The target was adenylate kinase from Ditrysia, an enzyme that shuttles phosphate between adenine nucleotides.

Target sequence: MSAERILWKSQKTYFSIVHRRDRHHRSSVLAPIDTSKKPIVWVLGGPGSGKGTQCEKIIAKYGFTHLSTGDLLRAEVKSGSERAKCLTAIMERGELVPNEIVLDLLKEAILARADQSKGFLIDGYPREKSQGIAFEQAIAPVTVIIYFEASSETLTKRLLGRAESSGRADDNEETIKLRLKTFLDNNDLVLAQYPEKLRRINAEESVDVIFGEVQKILDPLVVN

Starting nanobody sequence: ELQLVESGGGLVQAGGSLTVSCAASGFLVSKNMMGWSRQAPGKERELVAAIEPGKITYYADTVKGRFTISRDNAKNTLYLQMNSLKPEDTAMYYCAKINISEQYIRFYWGQGTQVTVSG

This is the structural model for those sequences.
Amino acid sequence: MSAERILWKSQKTYFSIVHRRDRHHRSSVLAPIDTSKKPIVWVLGGPGSGKGTQCEKIIAKYGFTHLSTGDLLRAEVKSGSERAKCLTAIMERGELVPNEIVLDLLKEAILARADQSKGFLIDGYPREKSQGIAFEQAIAPVTVIIYFEASSETLTKRLLGRAESSGRADDNEETIKLRLKTFLDNNDLVLAQYPEKLRRINAEESVDVIFGEVQKILDPLVVN
Amino acid sequence: ELQLVESGGGLVQAGGSLTVSCAASGFLVSKNMMGWSRQAPGKERELVAAIEPGKITYYADTVKGRFTISRDNAKNTLYLQMNSLKPEDTAMYYCAKINISEQYIRFYWGQGTQVTVSG
């Protein structure tokens, strides 16, 4: 069975489950969220870029709601929901979560916090050209995109240092280089779609210097 | 090389107890999200318990209060203690290493160990 047929089966099964659930709980098309008063910030950066440290500082200073797709997926798997059961049953050998599931999790999290939040920091999405389009169509336009950029050499060096401290085969040099190449190839396509909203930050500087650049980008969004 | 080997399954009377084990190699159980899933004949595979590196646990409603997930870091082994067993708990029990990263989920399964509850 080809990879395309496997992916098609997974998406079709998920689509069927979501439509049955929507028929019981939500009979109308989900409307876009009104976020005209609250910034939506996409945070992009390769493995080893220091993105996580910067997200922590952003949360502490600006009070944005941090939505990590990894955290959302972990919570969903642990929830025991029908969607969680679907993930276990369909993705037994799957390596990618269907985009519709990730997008639904993001929309639900934003809706749940829309009244209280000062803004949203989206971490781990998009990873492909089509995902950015889907997010803006289903949720809201992005306000600004912060890209923490470092050379592949710097990222490789940082990831090898982490692998030594975490200590297992998943993090060997060949695996790290492949993950980085995959990220960089897809990332360029995503960035090309948003030239006016993109802000590149040199992630090879110190944490405080990098955060200084982050503040220059974010301060205007919250002063208004 | 990553391996997960389950053991300790068997036949047990309703109301009884059983512990299943999962010996892991190629990675540290203590550093990963681990879980137990089960699959009864004709049913979908169900995650019944999971444990995070920080000792936070999850249990499906059908087993909450009866099952306990734990690990022994020195032996690199995951356990599921099953008490007050019911015929409905009859299933093949699979150990899982659960990787969740951004938009990616990958489950690494063992071959399973059969638990059969009679009565």

The site took in the target's helical surface from Thr69 to Lys78, the helix and loop from Leu87 to Val97, and the stretch from Asp123 to Gln131. The nanobody laid its third binding loop, CDR3, across these regions, while CDR1 and CDR2 met target Lys78. Every structure and binding outcome here came from computation, not experiment. Each mutant was built on, and compared with, the best design so far, called the current lead.

The first mutant carried Ile105→Tyr in CDR3, where the isoleucine lay against target Leu73, Leu87 and Val97. Think of this mutation as a predicted downgrade to binding. The mutant could not be placed reliably on the target, perhaps because a long, hydroxyl-tipped ring fitted poorly into that hydrophobic patch.

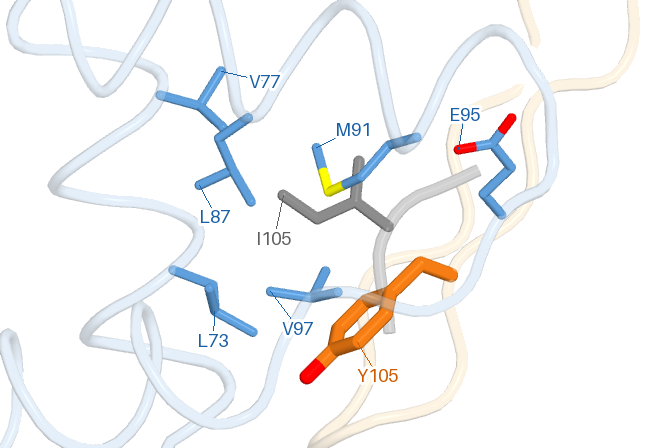
Ile105→Tyr near target Leu73, Leu87 and Val97, with the old side chain gray, the new one orange and target residues blue. Here and below, any dashes link polar atoms that lie close in one sampled model; some don't hold up in repeat predictions, and the text doesn't count them.

Ile56→Asp changed a CDR2 residue that had no consistent contact with the target. The model suggested that it left affinity higher than before, and the mutant became the current lead. The aspartate found no steady partner either, and binder Lys97 now sat near the similarly charged target Arg168, so the contacts did not explain the gain.

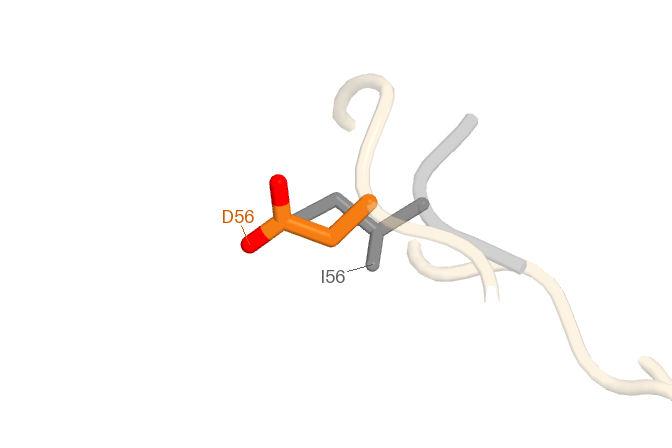
Ile56→Asp, with no target residue near enough to draw.

Next came Glu102→Tyr with Tyr104→Trp, both in CDR3. Glu102 formed salt bridges with target Lys51 and Arg127 and backbone hydrogen bonds with Thr69 and Gly70, while Tyr104 rested on target Leu96. In this model, the pair appeared to leave the binder much worse at binding. No dependable bound arrangement emerged. Losing an acid beside basic residues was a plausible cause, though the larger tryptophan could have contributed.

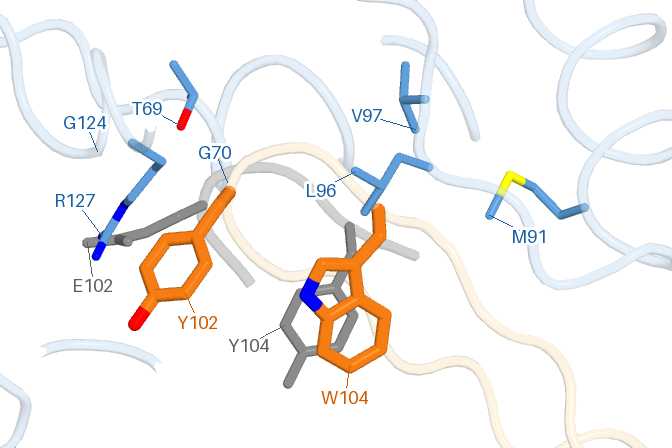
Glu102→Tyr and Tyr104→Trp, with target Thr69, Gly70, Leu96 and Arg127.

Phe107→Tyr added a hydroxyl to a CDR3 ring that touched target Thr88 and Met91. It was best thought of as neutral for predicted binding, and was not kept. The tyrosine retained Thr88 but not Met91, and binder Lys97 no longer sat close to target Arg168. The shared ring probably did similar work in both residues.

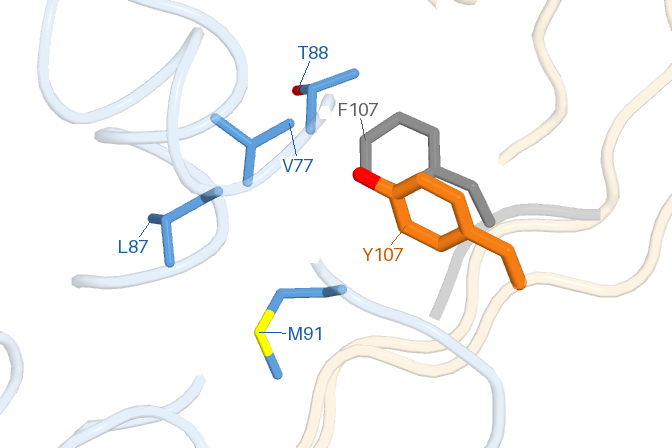
Phe107→Tyr beside target Val77, Leu87, Thr88 and Met91.

Ile100→Tyr replaced a CDR3 residue nestled among target Gly70, Leu73, Arg74 and Val77, its backbone hydrogen-bonded to Arg74. The model put affinity far lower than before. It offered no trustworthy placement for the mutant, which suggested that this snug spot on the helix had no room for tyrosine.

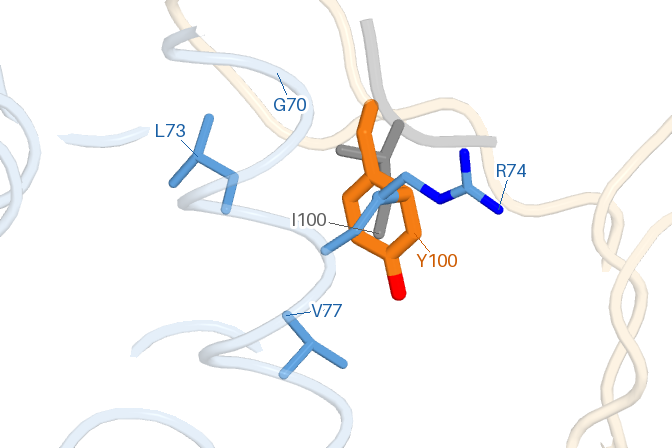
Ile100→Tyr against target Gly70, Leu73, Arg74 and Val77.

Another CDR3 mutant combined Asn99→Gln with Gln103→Phe. Binder Asn99 had no regular partner, whereas Gln103 hydrogen-bonded to target Gln131 and the Gly124 backbone and leaned on Tyr125 and Arg127. As modelled, the binder appeared much less able to bind. Its position on the target was uncertain. Phenylalanine's side chain could not have made those hydrogen bonds, a likely cost, although the two mutations were not separated.

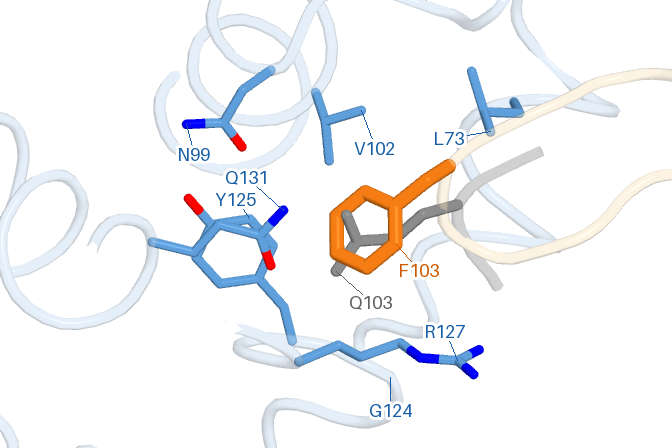
Gln103→Phe among target Gly124, Tyr125, Arg127 and Gln131.

Tyr58→Gly removed a CDR2 ring that lay on target Lys78. Think of it as a large predicted upgrade, and one that was carried forward. The glycine only grazed Lys78, but packing appeared elsewhere: binder Met33 on target Arg74, binder Leu47 on target Thr88, and binder Glu52 on target Lys78. The ring may have been preventing its neighbours from settling, a reminder that a residue can touch the target without helping.

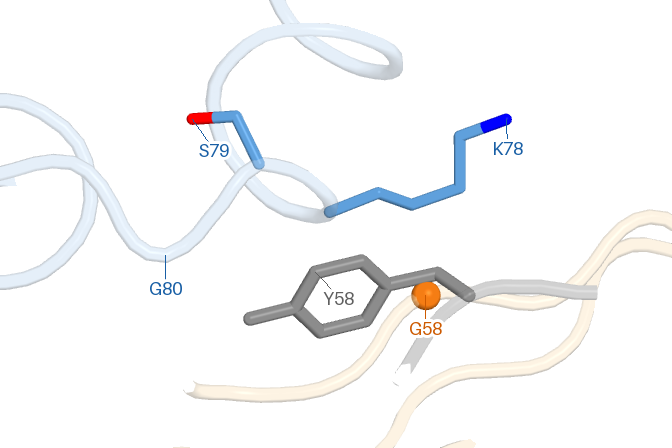
Tyr58→Gly next to target Lys78, Ser79 and Gly80.

Phe107→Tyr was then tried on this new lead, where the phenylalanine still met target Thr88 and Met91. The model suggested that affinity stayed about where it was, and the lead was unchanged. This time the tyrosine kept Met91 rather than Thr88, consistent with a surface that accepted either ring.

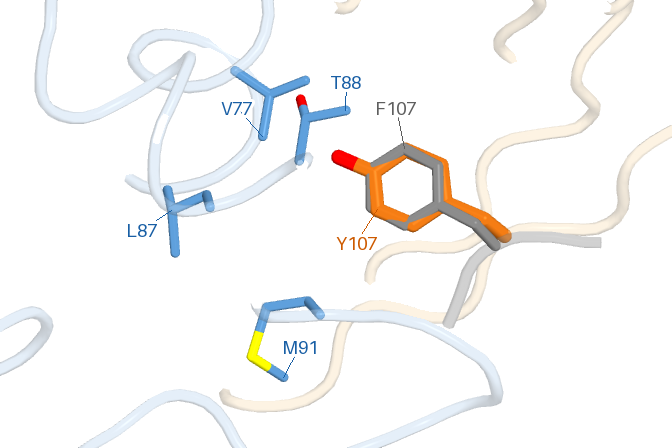
Phe107→Tyr, with target Thr88 and Met91 among its neighbours.

Leu28→Ala trimmed a CDR1 residue that just brushed target Ser166. In this model, the binder appeared no better or worse at binding, and leucine stayed. The alanine made no lasting contact, and there had probably been little to lose.

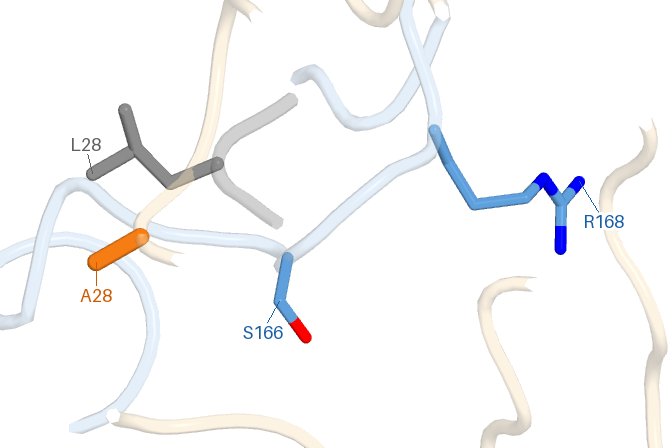
Leu28→Ala near target Ser166 and Arg168.

Phe27→Met in CDR1 was paired with Gln103→Ser. Phe27 had no settled contact. Gln103 packed against target Val102 and Tyr125, hydrogen-bonded to Gly124 and Gln131, and paired backbone to backbone with Val97. This amounted to a large downgrade in predicted binding. The serine scarcely reached target Arg127 and the nanobody shifted, with its Leu47 leaving target Thr88 and its Ile100 and Glu102 losing target Gly70. Serine was probably too short to replace glutamine, though a role for Met27 could not be excluded.

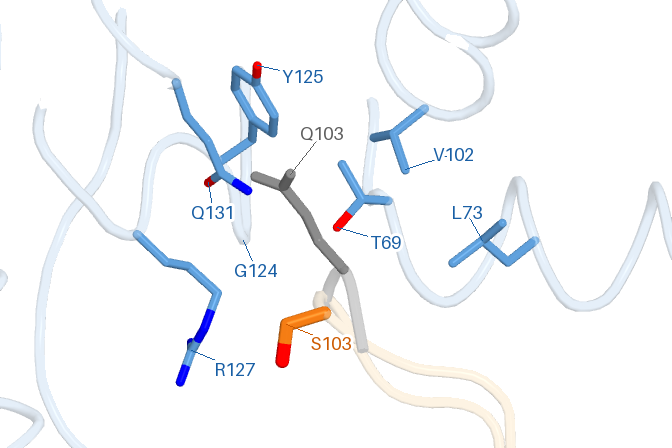
Gln103→Ser, with target Val102, Gly124, Tyr125, Arg127 and Gln131.

Glu52→Tyr and Gln103→Leu followed. Glu52, in CDR2, held a salt bridge to target Lys78, and Gln103 had its hydrogen bonds to target Val97, Gly124 and Gln131. The model suggested that affinity ended up far lower. With no reliable bound structure, new contacts could not be read. Both mutations removed polar groups that had partners, so either might have been responsible.

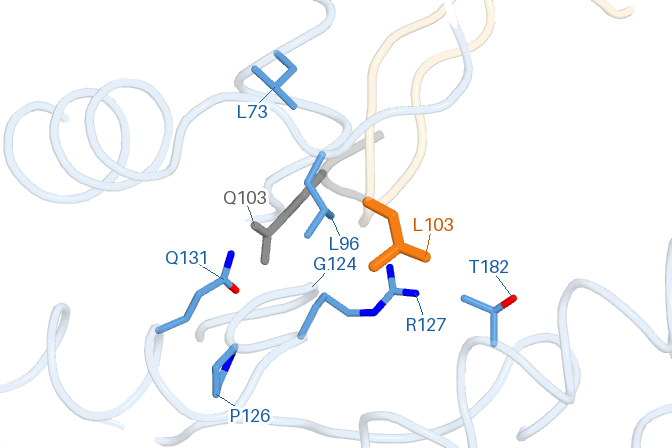
Gln103→Leu laid onto the current lead's pose, near target Gly124, Arg127 and Gln131.

Glu52→Tyr was also combined with Phe27→Asp, altering the partner of target Lys78 and a CDR1 residue without steady contacts. In this model, the pair appeared to make binding much worse. Tyr52 lay against target Arg74 and Lys78 and hydrogen-bonded to the Arg74 backbone, while Asp27 remained unengaged. The new contacts probably failed to repay the lost salt bridge, but neither mutation was tested alone.

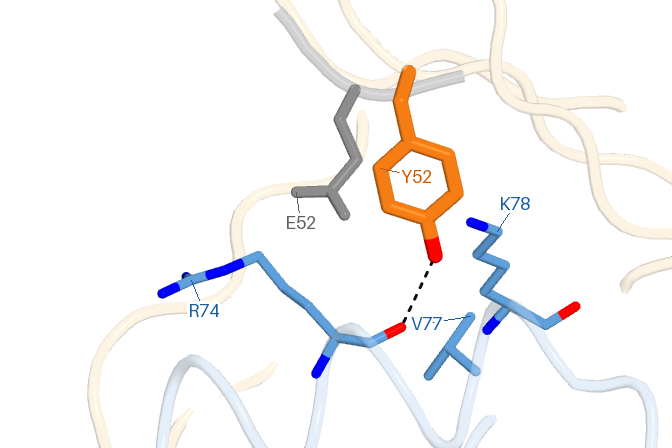
Glu52→Tyr beside target Arg74, Val77 and Lys78.

Ser101→Asp and Gln103→Met changed a CDR3 serine with no regular contact and the glutamine bonded to target Val97, Gly124 and Gln131. Think of the pair as a predicted downgrade. Asp101 gained a salt bridge to target Arg179, and Met103 packed against target Val102, Tyr125 and Gln131 without the hydrogen bonds. Among other changes, binder Glu44 bridged to target Arg93 and binder Leu47 lost target Thr88. Filling the glutamine's space was apparently not enough, although the aspartate may have carried its own cost.

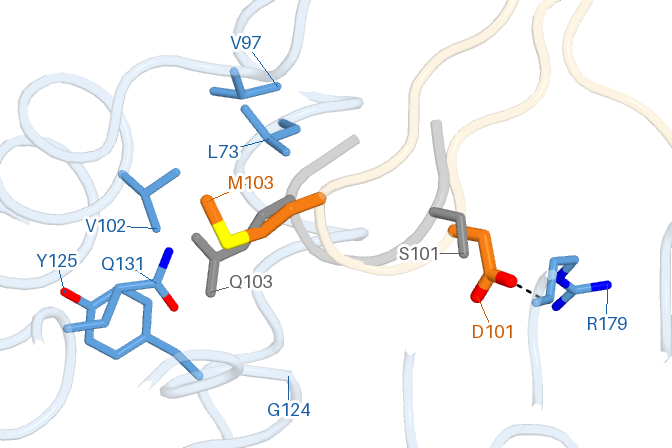
Ser101→Asp and Gln103→Met, with target Val102, Tyr125, Gln131 and Arg179.

Gly26→Arg put a long, basic side chain on a CDR1 position that skimmed target Asp170. The model left affinity roughly where it was, so glycine remained. The arginine made only glancing contact with target Gly167, Arg168 and Ala169, suggesting a position too peripheral to matter much.

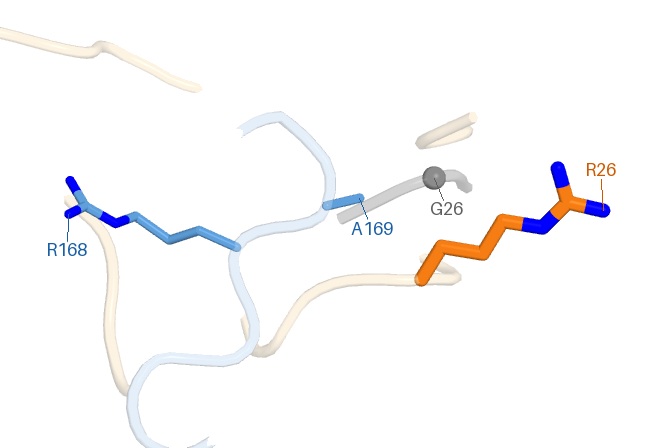
Gly26→Arg near target Arg168 and Ala169.

Thr57→Ala came with Glu102→Asp. Thr57, in CDR2, lightly touched target Lys78, while Glu102 bridged to target Lys51 and Arg127 and sat near the acidic Asp123. In this model, the binder appeared better at binding, and both mutations entered the current lead. Ala57 still only grazed Lys78. Asp102 lost target Lys51 but kept the backbone bonds and the salt bridge to Arg127, against which it now also packed. Binder Met33, Glu44 and Asp56 gained packing on target Val77, Ala89 and Lys78, respectively. Shorter side chains may have allowed closer seating, but the credit could not be divided.

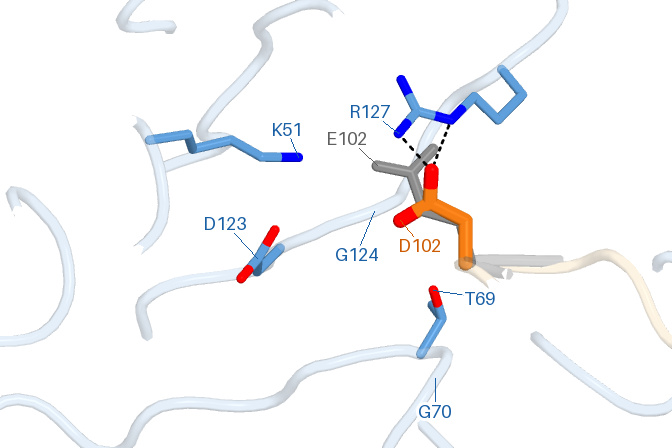
Glu102→Asp among target Lys51, Thr69, Gly70, Asp123 and Arg127.

Gly58→Glu restored a side chain where glycine hardly reached target Lys78. It counted as a downgrade to predicted binding. The glutamate did form a salt bridge with Lys78, and binder Ala50 and Ile105 gained contacts, but binder Met33, Leu47 and Glu52 lost packing on target Val77, Thr88 and Lys78, respectively. Like tyrosine, glutamate here seemed to engage the lysine at its neighbours' expense.

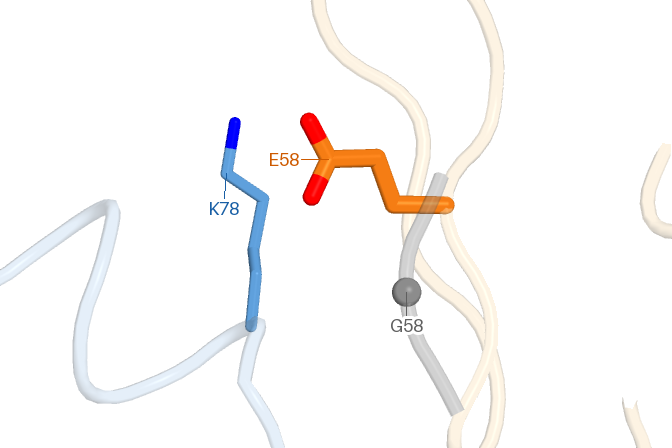
Gly58→Glu beside target Lys78.

Leu28→Ser was joined by Ile105→His. Leu28 now had no steady contact, while Ile105 rested on target Leu87 and Val97 and shared a backbone hydrogen bond with Glu95. The model suggested that affinity was about unchanged, and the lead stood. The nanobody shifted, with His105 touching target Met91 and bonding to the Glu95 backbone. Binder Glu52 gained a salt bridge to target Arg74, while binder Ile100 exchanged target Gly70 for Met91. Gains and losses may have cancelled out.

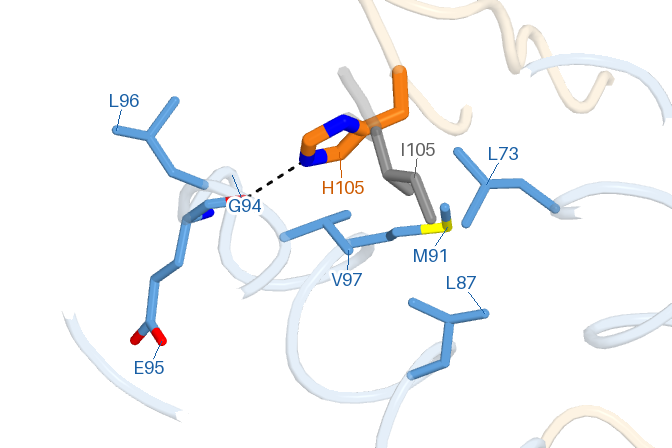
Ile105→His, with target Leu87, Met91, Glu95 and Val97.

The best design overall carried Ile56→Asp, Thr57→Ala, Tyr58→Gly and Glu102→Asp. It was predicted to bind far better than the start, with a confidently modelled interface.

Final sequence: ELQLVESGGGLVQAGGSLTVSCAASGFLVSKNMMGWSRQAPGKERELVAAIEPGKDAGYADTVKGRFTISRDNAKNTLYLQMNSLKPEDTAMYYCAKINISDQYIRFYWGQGTQVTVSG

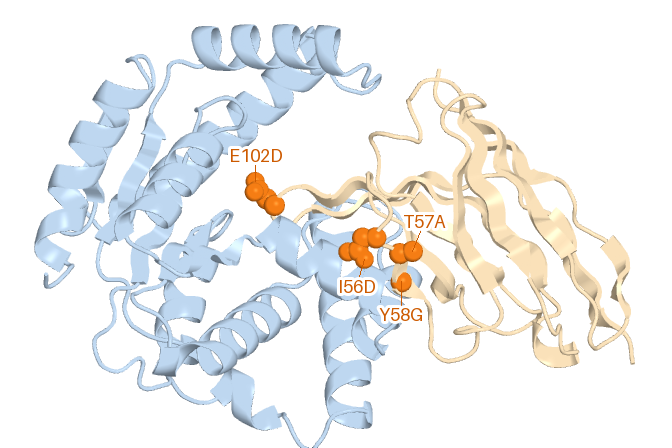
The final complex, with the target pale blue, the binder pale orange and side chains that differ from the start as orange spheres.

The predictions favored a binder anchored by CDR3: a branched hydrophobic Ile100 on the target helix, an acid at position 102 facing target Arg127, and Gln103 hydrogen-bonding to target Gly124 and Gln131. Every mutant that replaced this glutamine fared worse, though each carried a second mutation. Position 105 accepted isoleucine, or histidine in a shifted pose alongside Ser28, and position 107 took phenylalanine or tyrosine. The changes tried at 26 and 28 mattered little.

Around target Lys78, the predictions favored acids at binder positions 52 and 56, both salt-bridged to it in the final design, with glycine at 58. They disfavored tyrosine at 100 or 105, the paired mutations that put tyrosine in place of the acids at 52 or 102, and a sizeable side chain at 58, even one that offered a salt bridge.